Biochemist: How does a small binder grip a greasy helix and an exposed strand while accommodating the arginines around them? That is the problem posed by this site on an actinomycete protein of the polyketide cyclase/dehydrase and lipid transport family.

The target: MERLDRDTVRLQVEATAESLYDLVSDVSRTPQWSPKVVSCSWLDGHTEAAVGARFLARNKERWLTWSNKPVVETTERGREFAFTRTEPGGGTIRWFYRFAPSGSGTIVEHGYEVLRPVPLALHVSLRVLLGIRDLRSDLHQNMTTSLGRLADIATTRPAQQAPTEPA

The starting minibinder: MSLFEKVLEAAEDYLDEEEFEELLEELEELADEDYDDDDDDTLQPVLIAFAYAVKYERRFFRR

Predicted structure:
Amino acid sequence: MERLDRDTVRLQVEATAESLYDLVSDVSRTPQWSPKVVSCSWLDGHTEAAVGARFLARNKERWLTWSNKPVVETTERGREFAFTRTEPGGGTIRWFYRFAPSGSGTIVEHGYEVLRPVPLALHVSLRVLLGIRDLRSDLHQNMTTSLGRLADIATTRPAQQAPTEPA
Amino acid sequence: MSLFEKVLEAAEDYLDEEEFEELLEELEELADEDYDDDDDDTLQPVLIAFAYAVKYERRFFRR
Repeated sequence: MERLDRDTVRLQVEATAESLYDLVSDVSRTPQWSPKVVSCSWLDGHTEAAVGARFLARNKERWLTWSNKPVVETTERGREFAFTRTEPGGGTIRWFYRFAPSGSGTIVEHGYEVLRPVPLALHVSLRVLLGIRDLRSDLHQNMTTSLGRLADIATTRPAQQAPTEPA
Repeated sequence: MSLFEKVLEAAEDYLDEEEFEELLEELEELADEDYDDDDDDTLQPVLIAFAYAVKYERRFFRR
């Protein structure tokens, strides 16, 4: 079977890199674009993104719920926001948003890198419980949806597709 | 069919022999770990319950 490894999606968005960074680093707004996220809130007295800050992410897919406490790793305004989280049953994934100026707007990259292998038990269980045949494809679709929603939030117009075309 | 049997059946169709053995080892390790009790988390308890079921079966059927 295909285990999680790494993936990224990209989209041209007609907004500044700084405004896009400010959106994604405000973790409380994450439910506005990320399909499975119900809520995010800072922990330990933090009120904004900072390296080492943790936030509580609550997730839901149909009747299944899960939570985790990601740790912020990168806060380069206008360039990269990234955090690391541990998955149910183990495994560690670094999630990121990257921004590069492009024409009158920004190329936004959103993706993940597996740092410690995600358990086979999670892959199999999600297949049985949610009918997810391929977790890599599911995450790719969720990331694609997230970027589309981010583009809509950041602008009043649909973002133009980057050179990579959907299959 | 029980949840345990459904997960094992899916695993046999989805995983090769080496991956299936890795799954069993993962589940034994998971069954031995402490976990945080969170009222809003329904996925982790399901994984833990499956891990215990597999650990029990392996103890009874080891050579």

Structural biologist: Every structure and binding effect we discuss is computed, and none is measured. Each candidate is a mutant of the best design so far and is compared with it.

Biochemist: The binder's Leu47, in helix 3, packs against target Pro88 and Leu122. Is Leu47Met worth pursuing?

Structural biologist: Yes, it is predicted to bind better, so it becomes the best design so far. Methionine keeps both contacts and adds target Ala121, probably through its longer, flexible reach. Binder Asp13 also gains a salt bridge with target Arg127.

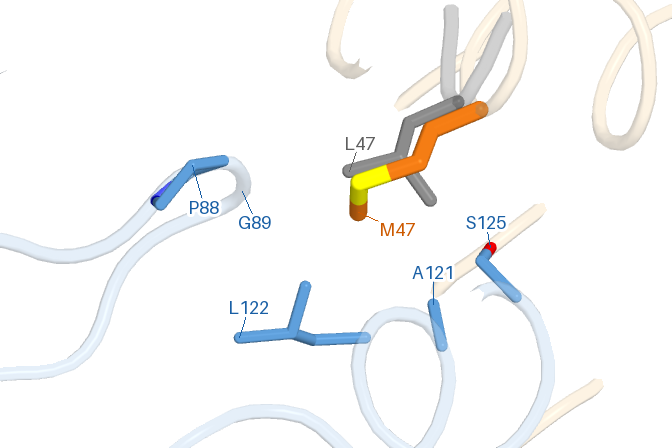
Leu47Met near target Pro88, Ala121 and Leu122, with the old side chain gray, the new orange and the target blue. In every panel, a dashed line is a polar contact in that particular model; only those that persist from model to model count as bonds in the text.

Biochemist: Phe50, also in helix 3, lies against target Ser125, Val128 and Leu129. Does Phe50Leu make a better binder?

Structural biologist: No, the prediction is about the same, so phenylalanine stays. Leucine touches only Ser125, suggesting that the other two contacts contribute little.

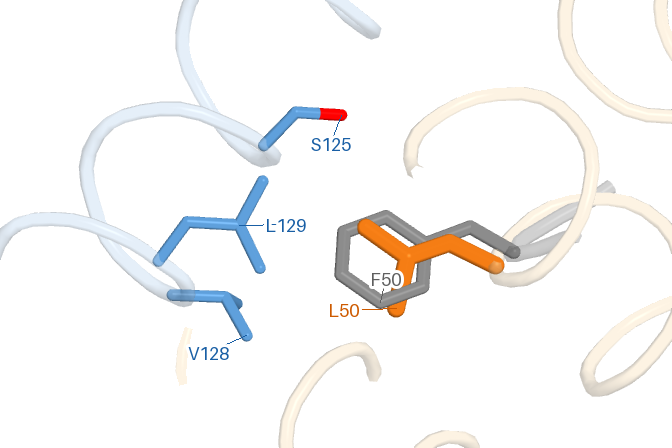
Phe50Leu beside target Ser125, Val128 and Leu129.

Biochemist: Glu25, in helix 2, has no steady target contact. True or false: Glu25Ala would outperform the best design so far?

Structural biologist: False, they roughly tie in the model, and we keep glutamate. Alanine makes no steady contact either. Binder Asp40 loses its salt bridge with target Arg58, apparently at little cost.

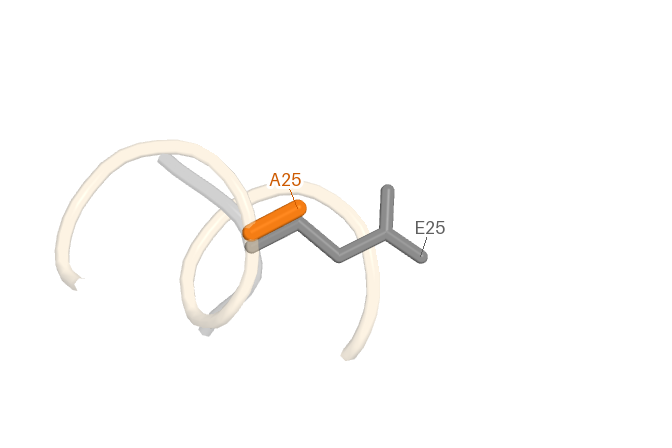
Glu25Ala, with no target residue close enough to draw.

Biochemist: Glu19, in helix 2, hydrogen-bonds to the backbone of target Met1 and touches Leu120. What happens with Glu19Phe?

Structural biologist: Predicted binding gets far weaker, and no reliable docking emerges. A likely factor is that the ring cannot replace that hydrogen bond.

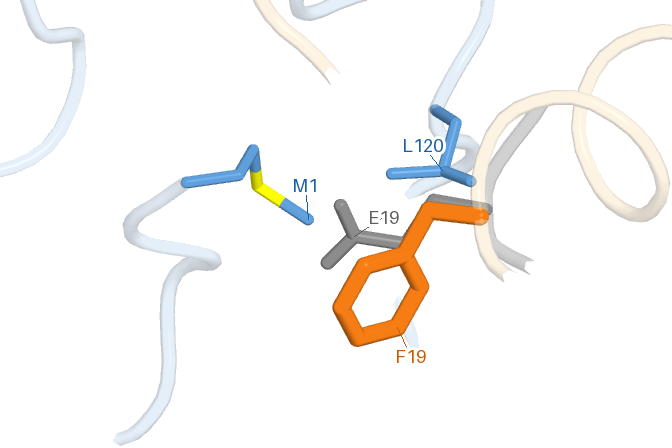
Glu19Phe with target Met1 and Leu120.

Biochemist: Leu23, in the same helix, nestles against target Leu120, Ala121 and Val124. Is Leu23Ile worth pursuing?

Structural biologist: No, it is expected to bind far worse, and its placement is uncertain. Isoleucine is similarly greasy but branches nearer the backbone, so shape may matter here.

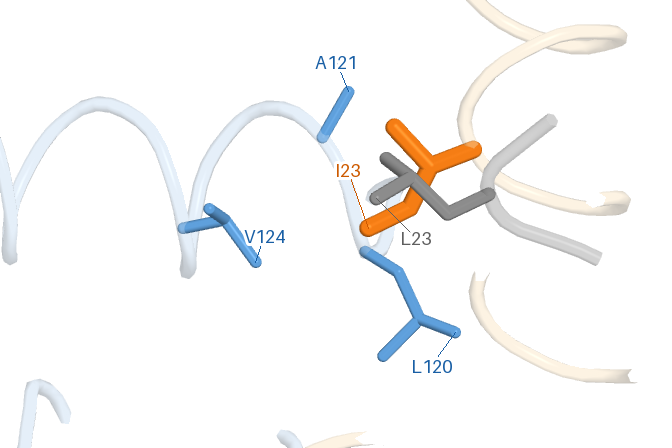
Leu23Ile by target Leu120, Ala121 and Val124.

Biochemist: Glu26, a turn further on, touches target Pro119 and Leu120 and hydrogen-bonds to the backbone of Leu120 and Ala121. Does Glu26Met improve the binder?

Structural biologist: No, it makes a far worse one in the prediction, with no dependable binding arrangement. Glutamate probably caps the exposed backbone NH groups at the start of the target helix, which methionine does poorly.

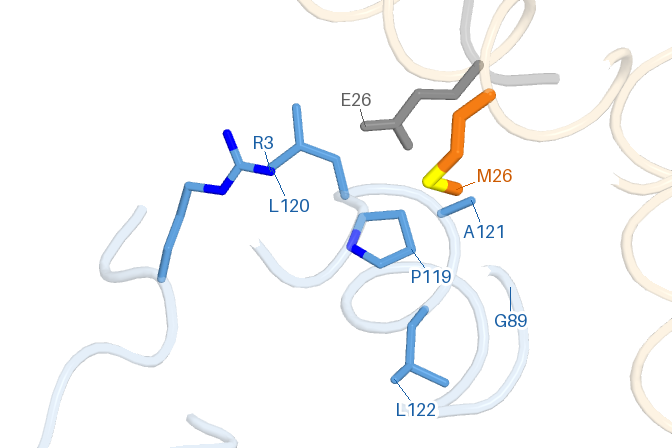
Glu26Met laid onto the earlier design's pose, near target Pro119, Leu120 and Ala121.

Biochemist: Back to Glu19 and its bond to target Met1. True or false: Glu19Pro would come out ahead?

Structural biologist: False, it is predicted to fall far behind. Proline makes no steady contact, and neighboring contacts rearrange, with binder Leu15 leaving target Met1 and binder Glu22 leaving target Leu120. As with phenylalanine, the missing hydrogen bond is a plausible cause.

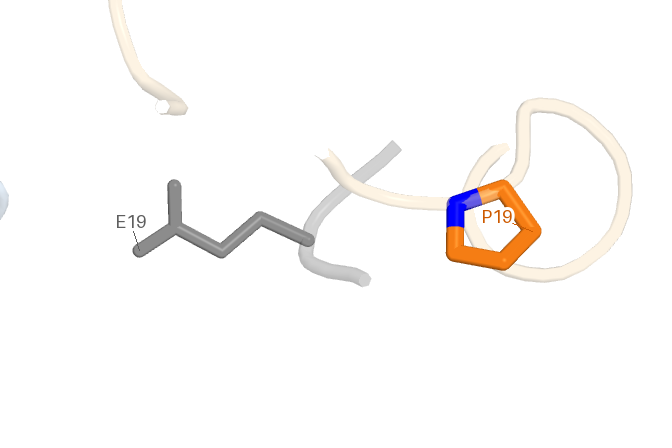
Glu19Pro, with the old binder laid onto the new pose and no target residue close enough to draw.

Biochemist: Asp41, in the loop before helix 3, rests on target Trp66. What happens with Asp41Val?

Structural biologist: Modelled binding weakens. Valine only grazes target Thr65, binder Asp40 loses its bonds to target Arg58 and Thr65, and binder Leu43 leaves target Leu64. Aspartate may help shape the loop to fit the strand.

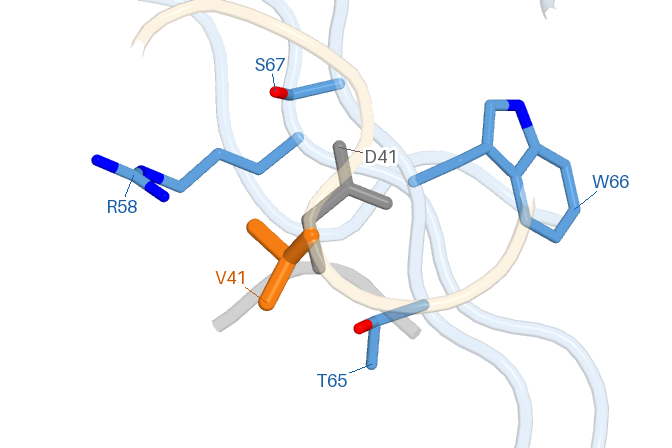
Asp41Val near target Arg58, Thr65 and Trp66.

Biochemist: Leu43, in helix 3, packs among target Leu64, Trp66, Pro88 and Leu126, and pairs backbones with Thr65. Is Leu43Ile worth pursuing?

Structural biologist: No, it is predicted to bind worse. Isoleucine keeps everything except Leu126, so leucine's shape seems to reach further into this hydrophobic pocket.

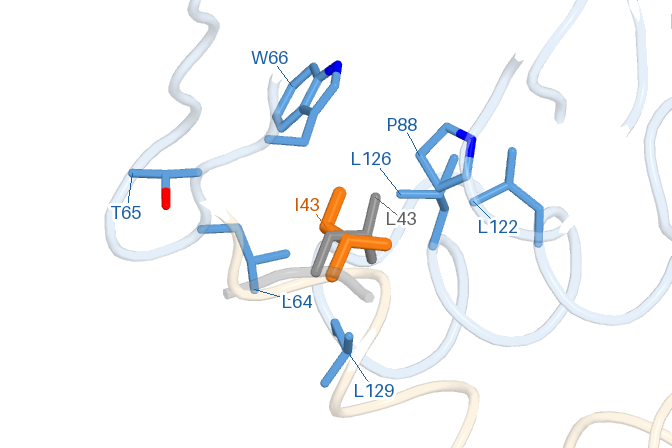
Leu43Ile among target Leu64, Trp66, Pro88 and Leu126.

Biochemist: Our Met47 touches target Pro88, Ala121 and Leu122. Does Met47Asn make a better binder?

Structural biologist: No, a far worse one by prediction. Asparagine trades that packing for a hydrogen bond to target Ser125, and binder Leu43 loses target Trp66. A short polar group seems a poor match for this greasy patch.

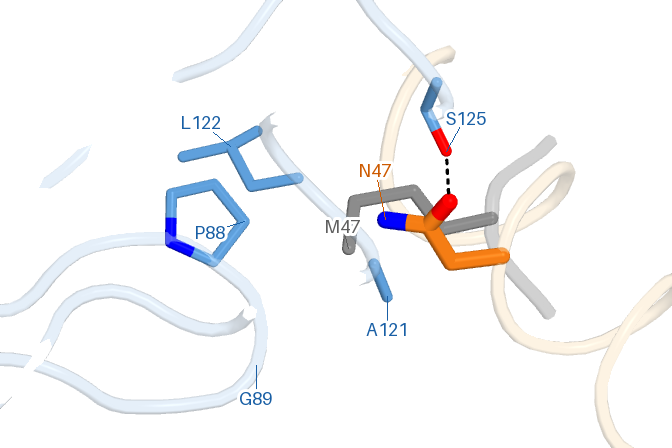
Met47Asn near target Pro88, Ala121, Leu122 and Ser125.

Biochemist: Glu26 binds the backbone of target Leu120 and Ala121. True or false: Glu26Arg would outperform it?

Structural biologist: False, it is expected to do far worse, and the model finds no convincing complex. Arginine cannot accept those hydrogen bonds, and nearby target Arg3 may repel it.

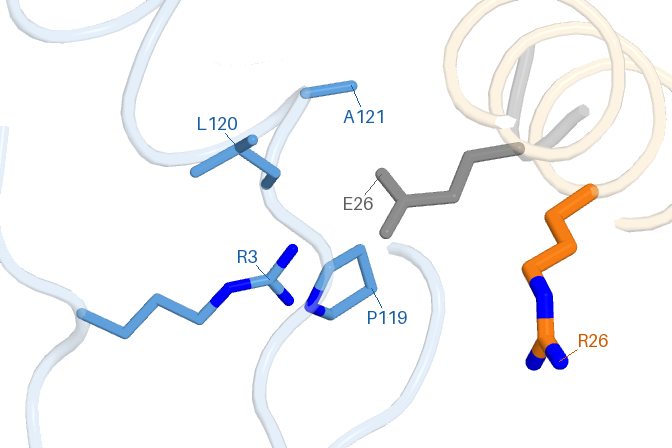
Glu26Arg with target Arg3, Leu120 and Ala121.

Biochemist: What happens if Leu23, against target Leu120, Ala121 and Val124, is shortened by Leu23Val?

Structural biologist: Predicted binding drops sharply. Valine still touches all three, but contacts shift elsewhere: binder Tyr14 loses target His123 and Arg133, and binder Met47 moves from target Pro88 to Ser125. Early branching, shared with isoleucine, may seat the binder differently.

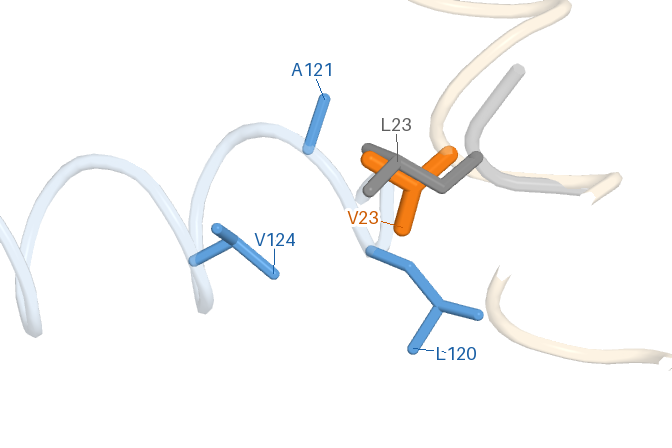
Leu23Val against target Leu120, Ala121 and Val124.

Biochemist: Leu15, in the loop after helix 1, touches target Met1. Is Leu15Met worth pursuing?

Structural biologist: Not for binding, which is predicted to be about unchanged, so leucine stays. Methionine makes the same contact, and either greasy side chain seems adequate.

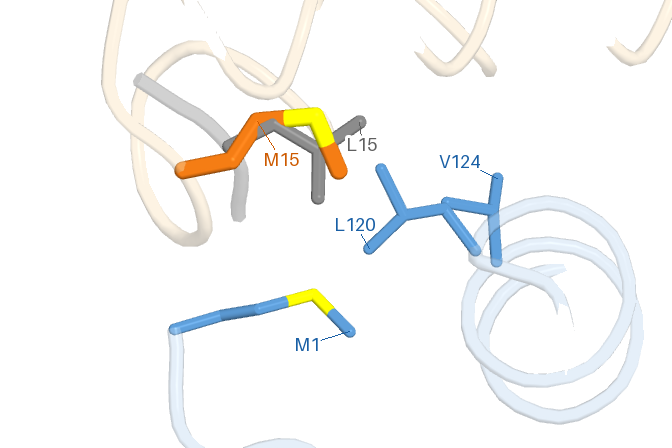
Leu15Met near target Met1, Leu120 and Val124.

Biochemist: Gln44, in helix 3, has no steady target contact. Does Gln44Leu make a better binder?

Structural biologist: Yes, the model says it does, and this becomes the best design so far. Leucine only brushes target Gly89, so the contacts don't explain the gain.

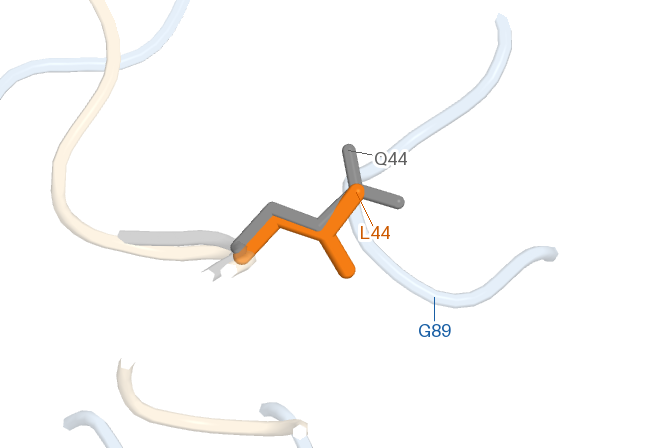
Gln44Leu beside target Gly89.

Biochemist: Thr42, at the start of helix 3, makes backbone and side-chain hydrogen bonds with target Thr65. True or false: Thr42Glu would do better?

Structural biologist: False, it is predicted to do worse. Only the backbone pairing survives, and binder Asp41 loses its bonds to target Ser67. Threonine's hydroxyl probably helps fasten this segment to the strand.

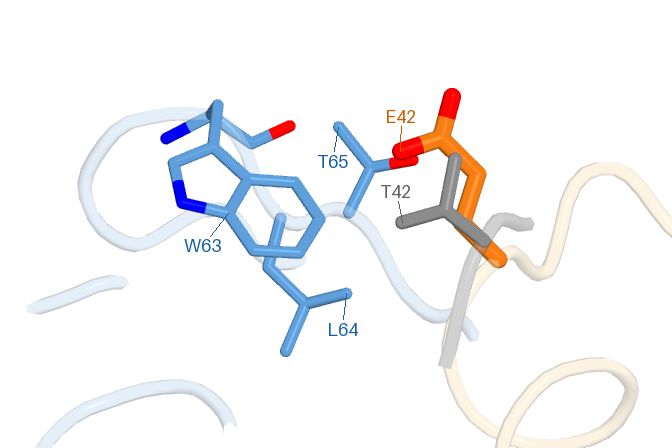
Thr42Glu alongside target Trp63, Leu64 and Thr65.

Biochemist: What happens with Leu23Gln, where leucine meets target Leu120, Ala121 and Val124?

Structural biologist: Expected binding is far weaker, with no trustworthy placement. An amide likely suits this nonpolar surface badly. Given isoleucine and valine, the position seems to need both leucine's greasiness and its shape.

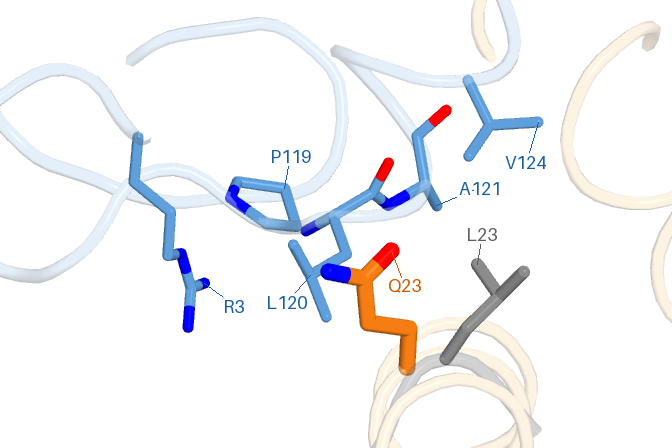
Leu23Gln laid onto the earlier design's pose, near target Leu120, Ala121 and Val124.

Biochemist: In the current design, Glu26 pairs with target Arg3 as well as binding the backbone of Leu120 and Ala121. Is Glu26Gln worth pursuing?

Structural biologist: No, predicted binding is worse. Glutamine keeps the backbone bonds and packing but loses the salt bridge. Since methionine and arginine cost much more, accepting hydrogen bonds appears central, with negative charge adding to it.

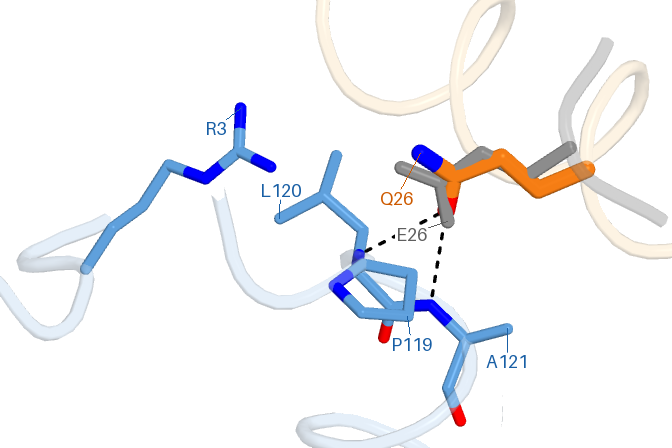
Glu26Gln with target Arg3, Pro119, Leu120 and Ala121.

Biochemist: Val7, in helix 1, makes only glancing contact with target Val124 and Val128. Does Val7Phe make a better binder?

Structural biologist: Yes, a far better one in the prediction, and it becomes the best design so far. The ring packs against target Val124 and Ser125, probably filling space that valine leaves open. Binder Leu3 also gains contact with target Leu129.

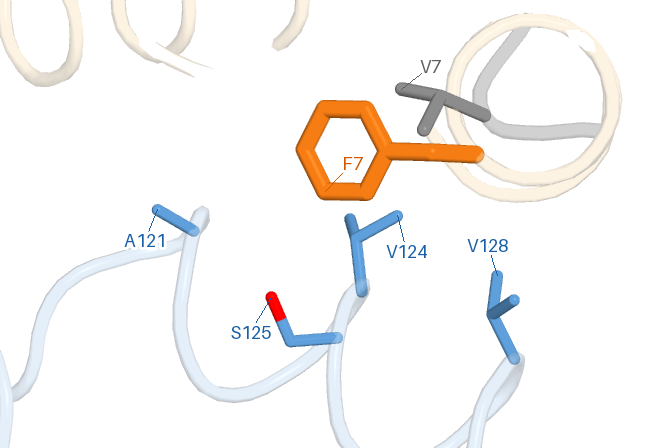
Val7Phe near target Val124, Ser125 and Val128.

Biochemist: Val46, in helix 3, touches target Leu129. True or false: Val46His would outperform the best design so far?

Structural biologist: False, the two are predicted to be about level, so valine stays. Histidine keeps Leu129 and adds target Trp63, while binder Phe50 gains Leu129. The contacts don't explain the tie.

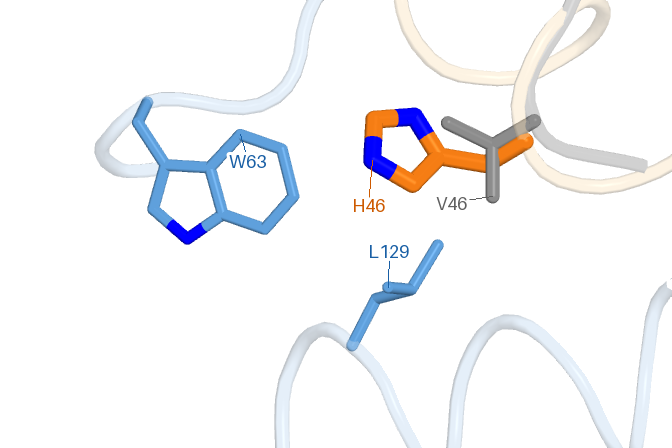
Val46His with target Trp63 and Leu129.

Biochemist: Which design comes out best overall?

Structural biologist: The one combining Leu47Met, Gln44Leu and Val7Phe. It is predicted to bind far better than the start, with a confidently modelled interface.

Its sequence: MSLFEKFLEAAEDYLDEEEFEELLEELEELADEDYDDDDDDTLLPVMIAFAYAVKYERRFFRR

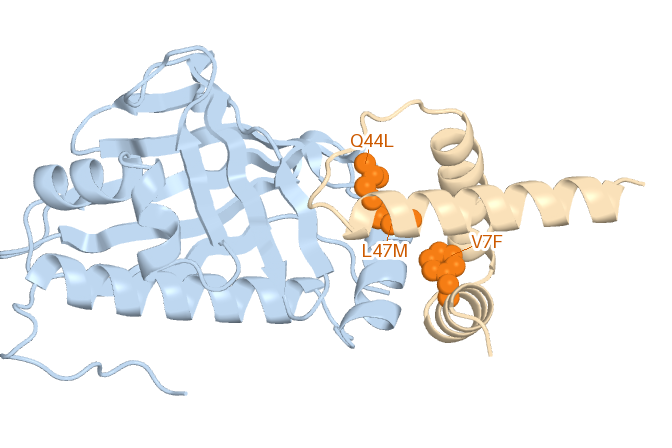
The final complex, with the target pale blue, the binder pale orange and side chains that differ from the start as orange spheres.

Biochemist: So what does this target want from a binder?

Structural biologist: The predictions favor well-fitted hydrophobic side chains along the target helix and around its Pro88: binder Phe7, Leu23, Leu43 and Met47. Leu44 is favored too, for unclear reasons.

They also favor specific polar anchors. Binder Glu26 caps the target helix and pairs with target Arg3, binder Glu19 holds the backbone of target Met1, and binder Asp41 and Thr42 secure the target strand from Thr65 to Ser67. Binder positions 15, 25, 46 and 50 tolerate the one substitution tried at each.

The changes to avoid, by these predictions, are early branching at binder positions 23 and 43, polar amides at 23 and 47, and replacing the polar anchors, especially with side chains that cannot accept hydrogen bonds at 19 or 26.